Fitting an antibody to an ArsR family regulator

The target is an ArsR family transcriptional regulator from Methanomassiliicoccales, or possibly one domain of it. Its binding site combines a helical surface, where leucines lie among polar and basic side chains, with a neighbouring stretch of strand and loop rich in positive charge.

The target sequence is: MDARSISRVMNDDYCARMLVWAMEAPRTVAEMSNSLGIPISACYNRVHLLEGLDLMECVERRRSPSGKFIMVYSSRIRKATIFVDRGAMRVRLELNDGKVEDLPLLDADELL

The starting binder, an antibody Fv, is: VH: DVQLQESGPSLVKPSQTLSLTCSVTGDSVTRDEWSWIRKFPGNRLEYMGYVDYNGDTFYNPSLKSRISITRDTSKNQYYLDLNSVTTEDTATYYCANEFLEYWGQGTLVTVSA VL: DIVLTQSPATLSVTPGNSVSLSCRASQSIDFSLHWYQQKSHESPRLLIKYIFIRASGIPSRFRGRGRGTRFRLSINSVETEDFGMYFCQQSYGDYLTFGGGTKLEIK

A model of the two together, with the target as the first chain:
Amino acid sequence: MDARSISRVMNDDYCARMLVWAMEAPRTVAEMSNSLGIPISACYNRVHLLEGLDLMECVERRRSPSGKFIMVYSSRIRKATIFVDRGAMRVRLELNDGKVEDLPLLDADELL
Amino acid sequence: DVQLQESGPSLVKPSQTLSLTCSVTGDSVTRDEWSWIRKFPGNRLEYMGYVDYNGDTFYNPSLKSRISITRDTSKNQYYLDLNSVTTEDTATYYCANEFLEYWGQGTLVTVSA
Amino acid sequence: DIVLTQSPATLSVTPGNSVSLSCRASQSIDFSLHWYQQKSHESPRLLIKYIFIRASGIPSRFRGRGRGTRFRLSINSVETEDFGMYFCQQSYGDYLTFGGGTKLEIK
């Protein structure tokens, strides 16, 4: 995980809110969309992005009453700390597996 | 490791049905989404469609009247049927998984009289 | 519906130099832009997913960036093994579309 990747996620309101919401309990994409007021297509796209960064994982393949599979996701973030050190923003991520990442938090202009 | 391999005829006559098989090893065909993509002469790629975790299909609208994608979970295979082919369907056909991370080697299908 | 326009169509480069390939979407596609490489007589290979995430085994000289409708693939210090076709692809819409490709060739 590098500074550019985490900065893109932390600068995206939808990603940040979805990560937090899925920390308390596993959620379906529909539950995230309904509870957070985020368009369902935006939730699907961001779930896949967050999986690609190992920040979210599918923890259950639930079968609905209609027989369809529904994927259930959980955040892999245990704790995130955003802080300023010597005039620069940083993020410290503690993951569920005990890994810790401490990275610069780049602003939107630096990510361009 | 997931591996995909296309098989089928290399020559099909116009107006016939092009039928291809993708054999999947290293994963179950029910645990991913499985796609067909083709590459025309001149390096143009076209996404044809996929079959999802539930066996539901989604097709490129330009092909929707002619295409069928199916799977056989007992053989761990999925299939492409393209009806009423013309010489414009001459292409290299690839099978691939959901995020297009695993691709078959491709099989050239020529549509010619 | 979603058209991806790649430029230039052909890019000639001397090994060791760096290049940047462009992909423009006909509408905003959020993070759903991916890059593939296809060498002669090979299947396409995923390079970059979701704008900037390198696929497994892809060298760090490949970097993606972009937002909204404008995306770029950078290759720092091009190696002889990098010559071939490069395609962008979107997964935002109901069906996937590819760009027309950029041919990277030796100068």
């Amino acid at each position: 995980m590098d500074a550019r990747s985490i900065s893109r996620v932390m600068n995206d309101d939808y990603c940040a809110r979805m990560l937090v919401w899925a920390m308390e309990a596993p959620r379906t994409v529909a539950e995230m969309s309904n509870s957070l007021g985020i368009p369902i297509s935006a939730c699907y796209n961001r779930v896949h992005l967050l999986e690609g960064l190992d920040l979210m994982e599918c923890v259950e393949r639930r079968r609905s009453p209609s027989g369809k599979f529904i994927m259930v996701y959980s955040s892999r973030i245990r704790k995130a700390t955003i802080f300023v050190d010597r005039g620069a923003m940083r993020v410290r991520l503690e993951l569920n597996d005990g890994k810790v990442e401490d990275l610069p938090l780049l602003d939107a202009d630096e990510l361009l | 490791d997931v591996q995909l391999q296309e098989s089928g005829p290399s020559l099909v006559k116009p107006s016939q049905t092009l039928s291809l098989t993708c054999s999947v090893t290293g994963d179950s065909v029910t645990r991913d989404e499985w796609s067909w993509i083709r590459k025309f002469p001149g390096n143009r790629l076209e996404y044809m469609g996929y079959v999802d975790y539930n066996g539901d299909t989604f097709y490129n609208p330009s092909l929707k009247s002619r295409i069928s994608i199916t799977r056989d979970t007992s053989k761990n295979q999925y299939y492409l049927d393209l009806n009423s082919v013309t010489t414009e369907d001459t292409a290299t056909y690839y099978c691939a998984n959901e995020f297009l991370e695993y691709w078959g080697q491709g099989t050239l299908v020529t549509v010619s009289a | 519906d979603i058209v991806l326009t790649q430029s230039p169509a052909t890019l000639s480069v001397t090994p060791g130099n760096s290049v940047s390939l462009s992909c423009r979407a006909s509408q905003s596609i959020d993070f759903s832009l991916h890059w593939y490489q296809q060498k002669s007589h090979e299947s396409p290979r995923l390079l970059i997913k979701y704008i900037f995430i390198r696929a497994s085994g892809i060298p760090s000289r490949f970097r993606g960036r972009g937002r909204g409708t404008r995306f770029r693939l950078s290759i720092n210090s091009v190696e002889t093994e990098d010559f071939g076709m490069y395609f962008c692809q979107q997964s935002y819409g109901d069906y996937l579309t590819f760009g027309g490709g950029t041919k990277l060739e030796i100068k």

Numbering runs sequentially along each chain. Binder residues are marked heavy or light, and all others belong to the target. Every structure and every effect on binding described here is computed, not measured. Each candidate is made from, and compared with, the best design so far, called the template.

The first candidate combines heavy Tyr53→Asn with heavy Phe99→Trp. In the template, the tyrosine rests against Met71 and the phenylalanine against His48. The pair is a large predicted loss for binding. No reliable complex emerges, so new contacts cannot be read. Asparagine may offer too little nonpolar surface, or tryptophan too much bulk.

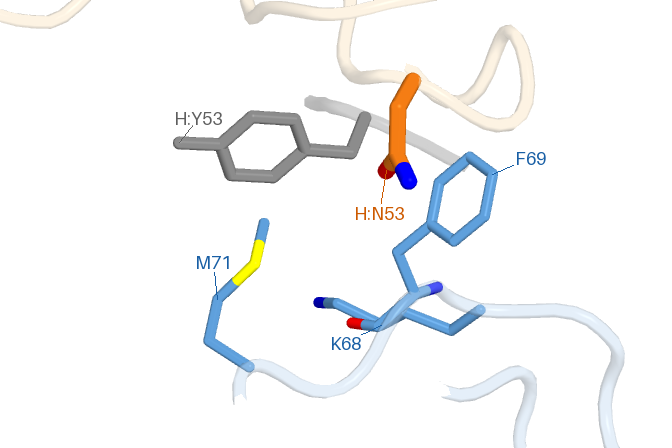
Heavy Tyr53→Asn near Lys68, Phe69 and Met71, with the old side chain gray, the new one orange and target residues blue. In every panel, a dashed line is a polar contact in that particular model; the discussion ignores those that don't recur across predictions.

The next changes are heavy Asn54→Ser and heavy Phe99→Gly. The asparagine lies against Lys68 and hydrogen-bonds to the backbone of Phe69, while the phenylalanine meets His48. This variant is expected to bind the target less well. Serine preserves the asparagine's interactions, but glycine has no lasting contact, which points to the missing ring as the likely cost.

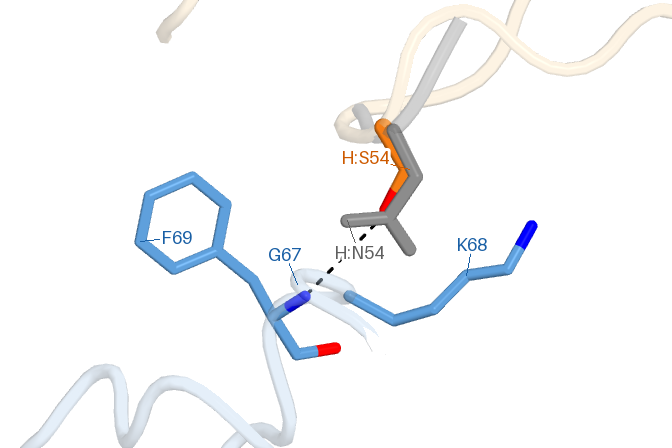
Heavy Asn54→Ser beside Gly67, Lys68 and Phe69.

Heavy Asn54→Ser is then paired with heavy Arg31→Ile, replacing an arginine that sits close to the similarly charged Arg61. Should the binder carry both, its predicted affinity rises, and this candidate becomes the template. The isoleucine only grazes Phe69, and the serine Ser66. Larger differences appear nearby: heavy Asp32 forms a salt bridge with Arg63 and leans on Phe69, heavy Asp52 pairs with Lys68, and heavy Tyr53 leaves Met71. Relief of charge repulsion plausibly lets the acidic loops settle against this basic region, although neither change is tested alone.

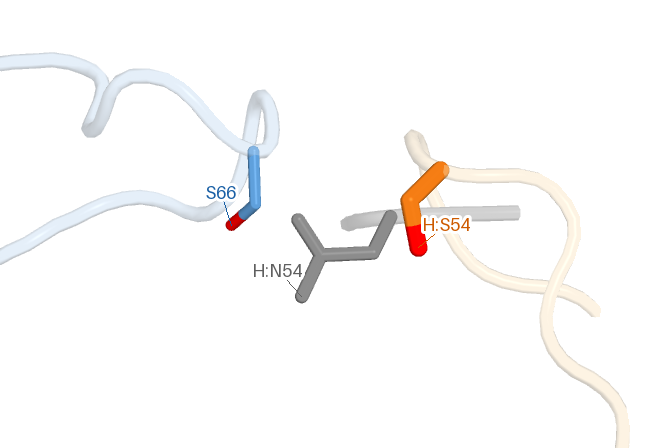
Heavy Asn54→Ser near Ser66, with the old binder laid onto the new pose.

Heavy Asp52→Gln and light Phe52→Thr come next. The aspartate holds the salt bridge to Lys68, and the phenylalanine nestles among Ser5, Arg8, Leu49 and Leu53. Together they are a severe loss for modelled binding, leaving no dependable pose. Removing a charge pair from one chain and a broad nonpolar contact from the other probably weakens both ends of the interface.

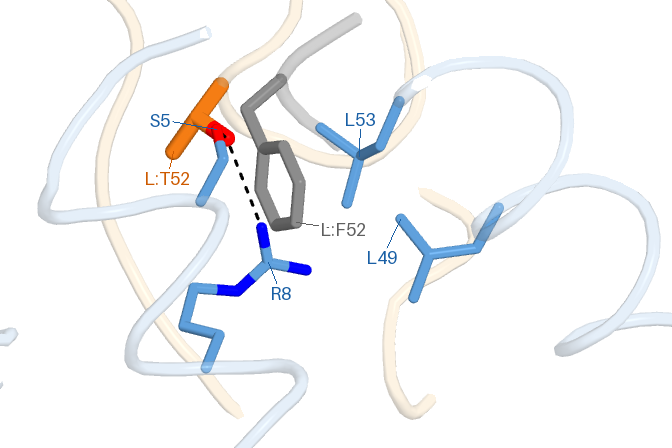
Light Phe52→Thr among Ser5, Arg8, Leu49 and Leu53.

Another candidate joins light Ile51→Gly to light Phe52→Leu. The isoleucine just brushes Arg8, beside the phenylalanine's contacts with the helices. This variant is predicted to bind far worse, and its placement is uncertain. Leucine may be unable to cover the same surface as a flat ring, and glycine may also loosen the loop.

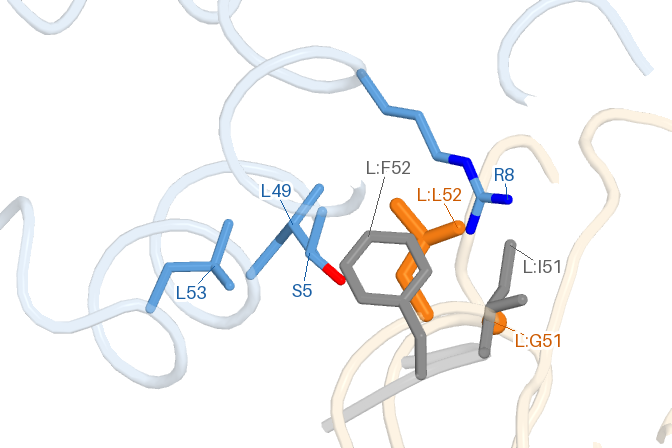
Light Phe52→Leu and light Ile51→Gly with Ser5, Arg8, Leu49 and Leu53.

Light Ser32→Ala and light Ile53→Val each trim a side chain. The serine hydrogen-bonds to Asn45, and the isoleucine covers Leu49, Gly52 and Leu53. With these changes, computed affinity rises, and both pass into the template. Alanine makes only glancing contact with Asn45, while valine stays against Gly52 and Leu53. Smaller residues might allow a closer fit, but the contacts themselves do not explain the gain.

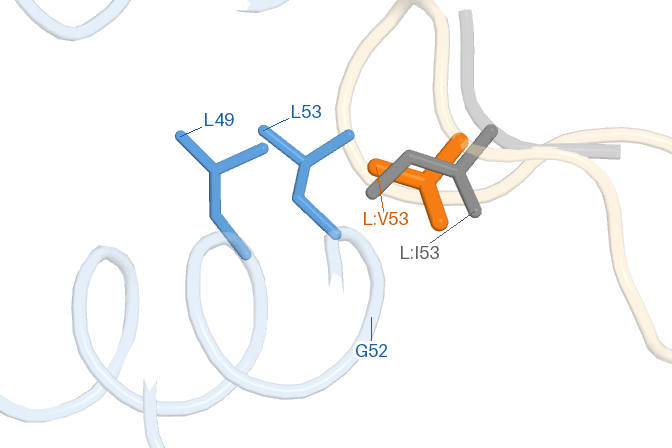
Light Ile53→Val beside Leu49, Gly52 and Leu53.

The following candidate carries heavy Tyr53→Met and light Asp30→Ser. The tyrosine now lies against Arg63 and Gly67, and the aspartate forms a salt bridge with Arg46. The combination is a large predicted loss, with no trustworthy arrangement of the complex. Serine cannot balance the arginine's charge, and methionine lacks the tyrosine's rigid face, so either could be responsible.

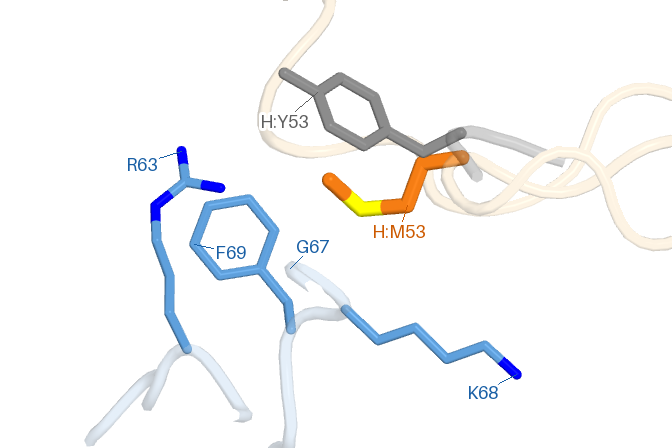
Heavy Tyr53→Met near Arg63, Gly67, Lys68 and Phe69.

Heavy Asp32→Phe is tried with light Tyr50→Met. The aspartate pairs with Arg63, touches Phe69 and hydrogen-bonds to its backbone, while the tyrosine spans Asn45, His48 and Leu49. The modelled variant binds much more weakly. The new phenylalanine merely skims Arg61, and heavy Tyr53 loses Gly67. Methionine keeps the tyrosine's neighbours, so the lost polar interactions are the visible explanation, though touching the same residues need not mean fitting them equally well.

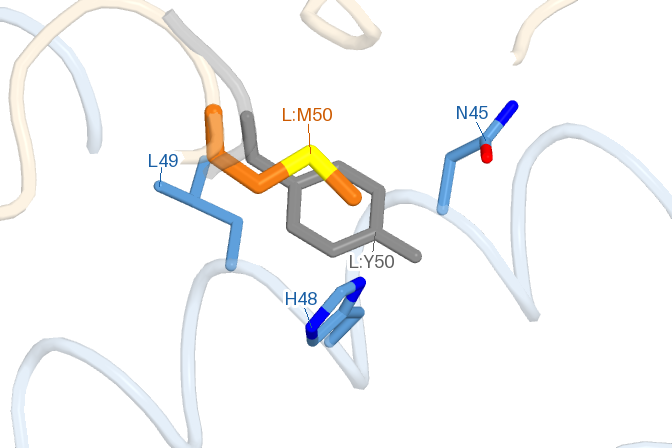
Light Tyr50→Met against Asn45, His48 and Leu49.

Next are light Phe31→Leu and light Tyr92→Asp. The phenylalanine reaches Arg8, Asp12, Arg46 and Leu49, whereas the tyrosine has no consistent partner. Should the binder carry this pair, its affinity is expected to rise, and the template takes up both changes. Leucine keeps only Arg46 and Leu49, but the new aspartate hydrogen-bonds to Asn45, as light Asp30 now does too. Light Val53 regains Leu49. Light Arg65 and light Arg67 are no longer near Arg4 and Arg8, respectively, although light Arg63 approaches Arg4. Better hydrogen bonding and charge balance may both contribute.

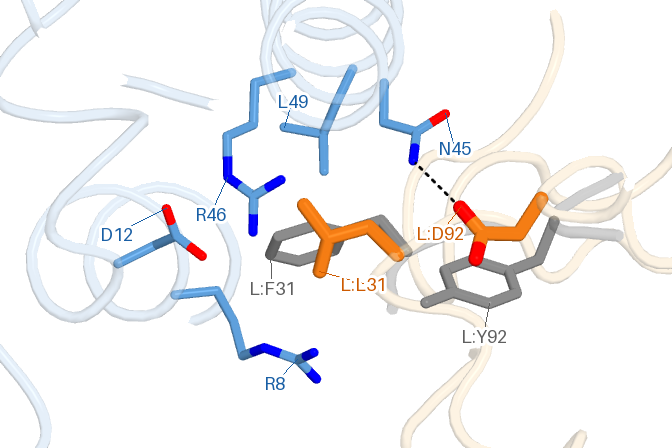
Light Phe31→Leu and light Tyr92→Asp with Arg8, Asp12, Asn45, Arg46 and Leu49.

Heavy Val29→Ile accompanies the reversal light Leu31→Phe. The valine's backbone hydrogen-bonds to Arg61, and the leucine sits on Arg46 and Leu49. This is a loss for predicted binding. Phenylalanine recovers Arg8 and Asp12, but the like-charge encounters of light Arg65 and light Arg67 return, and light Phe52 leaves Leu53. The Arg61 bond disappears, along with heavy Asp32's contact with Phe69 and a salt bridge from heavy Glu33 to Lys68. The larger isoleucine may displace its loop.

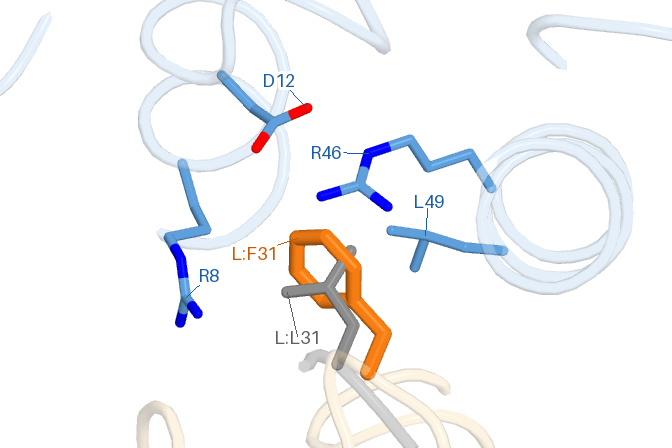
Light Leu31→Phe among Arg8, Asp12, Arg46 and Leu49.

Heavy Asp52→Asn and light Tyr50→Leu alter the salt bridge to Lys68 and the ring lying across Asn45, His48 and Leu49. The resulting variant is predicted to bind far less well. Asparagine, similar in shape but uncharged, does not hold Lys68, and heavy Glu33 lets go as well. Leucine retains His48 and Leu49 but misses Asn45, which light Leu31 now touches. Both charge and ring shape could matter here.

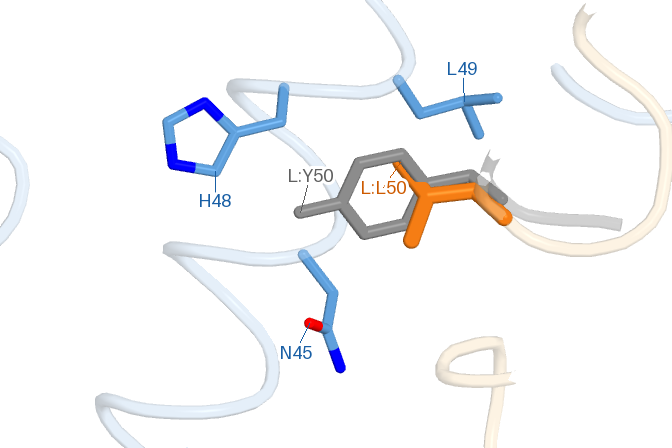
Light Tyr50→Leu beside Asn45, His48 and Leu49.

Light Ile29→Val, at a position with no regular target contact, is combined with light Leu31→Phe, over Arg46 and Leu49. With both in place, computed affinity holds about steady, and the template is kept. Valine also stays clear of the target. Phenylalanine again extends to Arg8 and Asp12, perhaps offset by renewed repulsion between arginines and by light Phe52 slipping off Leu49 and Leu53.

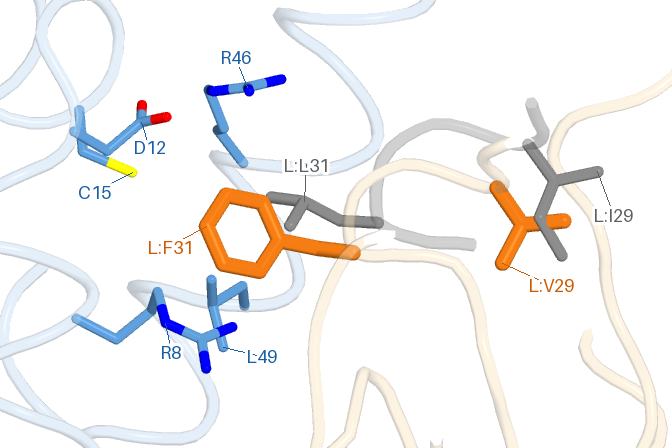
Light Leu31→Phe and light Ile29→Val with Arg8, Asp12, Cys15, Arg46 and Leu49.

The same light Leu31→Phe change is paired with light Ala55→Leu, whose alanine does not engage the target. The pair is essentially binding-neutral in the prediction, and the template stands. The new leucine finds no partner, and phenylalanine makes its familiar wider contacts. These neutral results suggest that light position 31 accepts either residue, and that the earlier gain owes more to light Asp92. Both variants also lose the heavy Glu33 salt bridge, which therefore seems dispensable.

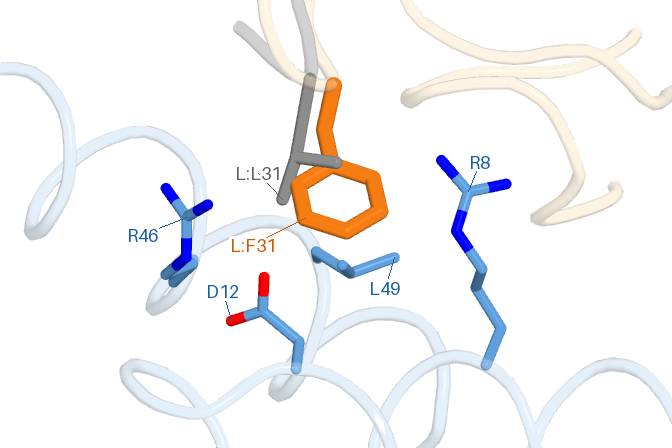
Light Leu31→Phe near Arg8, Asp12, Arg46 and Leu49.

Heavy Val29→Lys is combined with light Tyr50→Leu, changing the residue whose backbone meets Arg61 and the ring over Asn45, His48 and Leu49. This variant is expected to bind much worse. Lysine gives up the backbone bond and scarcely reaches Phe69, while leucine again misses Asn45. A new contact between light Arg67 and Leu112 does not compensate. Positive charge beside a basic surface probably adds to the cost of losing the ring.

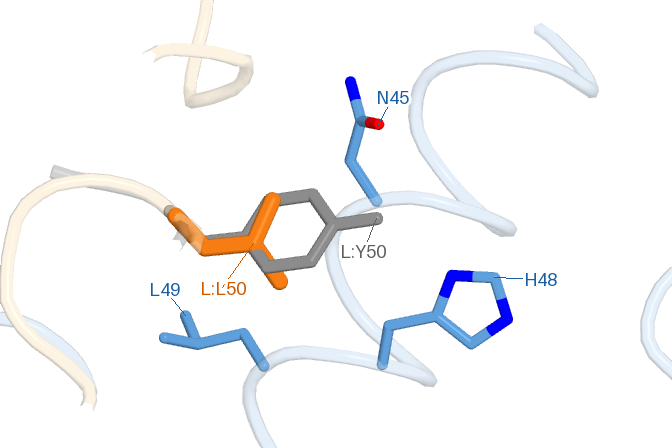
Light Tyr50→Leu with Asn45, His48 and Leu49.

Heavy Asp32→Leu and light Phe52→Thr replace a contact with Phe69 and the packing among Ser5, Arg8, Leu49 and Leu53. Should the binder carry them, its predicted affinity falls. Leucine only brushes Arg61, Phe69 and Met71, and threonine hydrogen-bonds to Ser5 but abandons the leucines. Heavy Tyr53 gains Phe69 and heavy Ser54 bonds to Lys68, yet these additions apparently cannot replace the lost charge and packing.

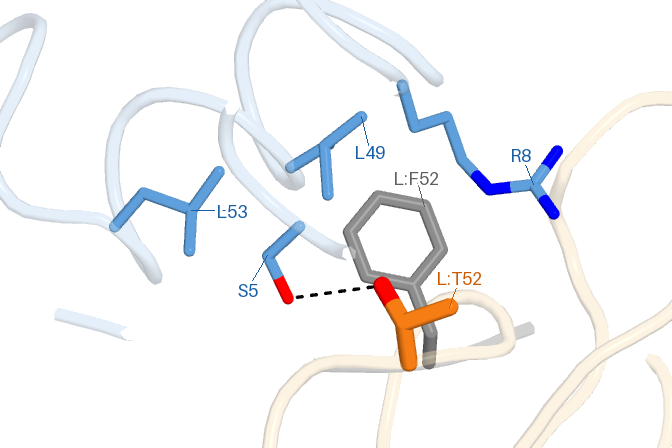
Light Phe52→Thr near Ser5, Arg8, Leu49 and Leu53.

Light Leu31→Phe and light Tyr50→Gln change residues that share Leu49, the leucine also touching Arg46 and the tyrosine Asn45 and His48. The combination is a large loss for computed binding. Phenylalanine spreads as before, glutamine keeps only His48 and Leu49, and light Asp30 loses its bond to Asn45. Since phenylalanine is tolerated in other candidates, removal of the tyrosine is the likelier cause.

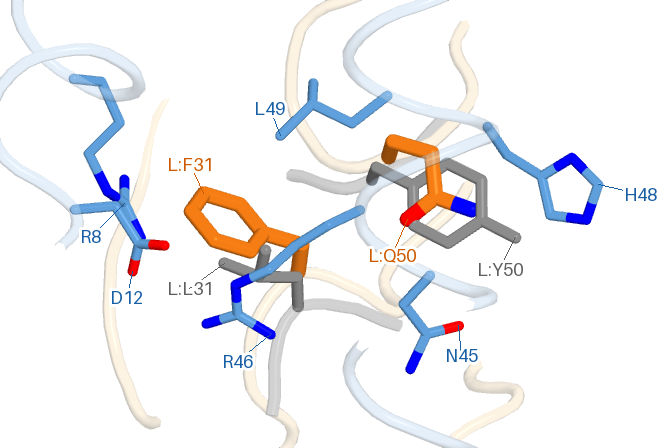
Light Leu31→Phe and light Tyr50→Gln with Arg8, Asp12, Asn45, Arg46, His48 and Leu49.

Light Phe52→Asp and light Val53→Glu replace neighbours that together cover Ser5, Arg8, Leu49, Gly52 and Leu53. This variant is predicted to bind far more weakly. The binder adopts a different pose in which neither acid keeps hold of the target. Burying carboxylates against leucines is probably too costly, even on a generally basic site.

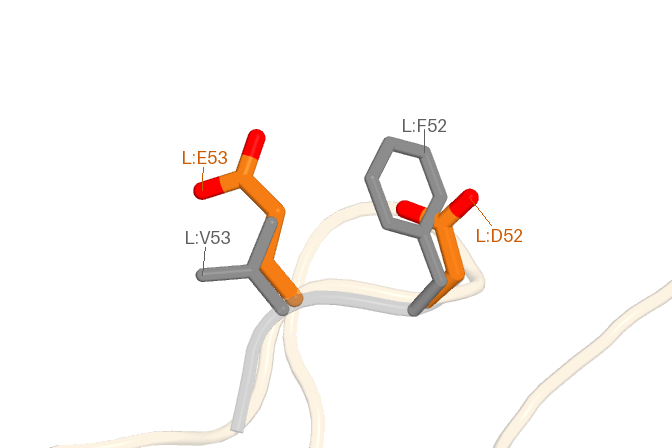
Light Phe52→Asp and light Val53→Glu, with the old binder laid onto the new pose and no target residue close enough to draw.

The best design is the template carrying heavy Arg31→Ile and Asn54→Ser with light Phe31→Leu, Ser32→Ala, Ile53→Val and Tyr92→Asp. It is predicted to bind far better than the starting antibody, and its interface is modelled with confidence.

Its sequence is: VH: DVQLQESGPSLVKPSQTLSLTCSVTGDSVTIDEWSWIRKFPGNRLEYMGYVDYSGDTFYNPSLKSRISITRDTSKNQYYLDLNSVTTEDTATYYCANEFLEYWGQGTLVTVSA VL: DIVLTQSPATLSVTPGNSVSLSCRASQSIDLALHWYQQKSHESPRLLIKYIFVRASGIPSRFRGRGRGTRFRLSINSVETEDFGMYFCQQSDGDYLTFGGGTKLEIK

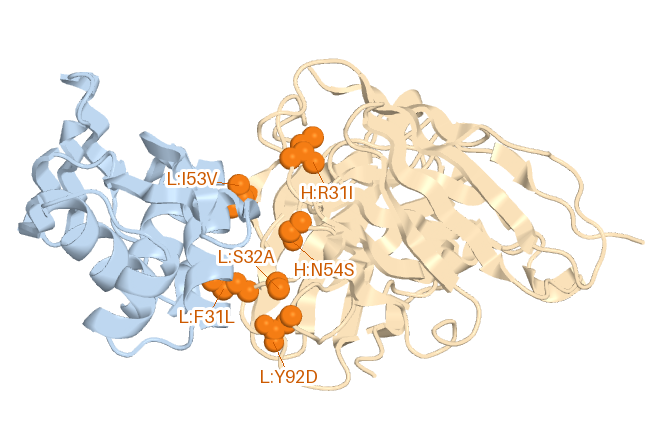
The final complex, with the target pale blue, the binder pale orange and side chains that differ from the start as orange spheres.

The predictions favor nonpolar cover for the target's helices, with acids placed at the surrounding polar residues. Because changes come in pairs, individual preferences remain inferences. The core calls for aromatic rings: light Tyr50 across Asn45, His48 and Leu49, light Phe52 among Ser5, Arg8 and the leucines, and heavy Phe99 on His48. Compact light Val53 suits Gly52 and Leu53, and light position 31 can be leucine or phenylalanine. Light Asp30 answers Arg46 and joins light Asp92 at Asn45. Along the basic strand and loop, the favored residues are heavy Asp52 for Lys68, heavy Asp32 beside Phe69, tyrosine at heavy position 53, and heavy Val29, whose backbone meets Arg61. The predictions disfavor positive charge near Arg61, neutral substitutes for these aspartates, replacement of the core rings, and acids over the leucine patch.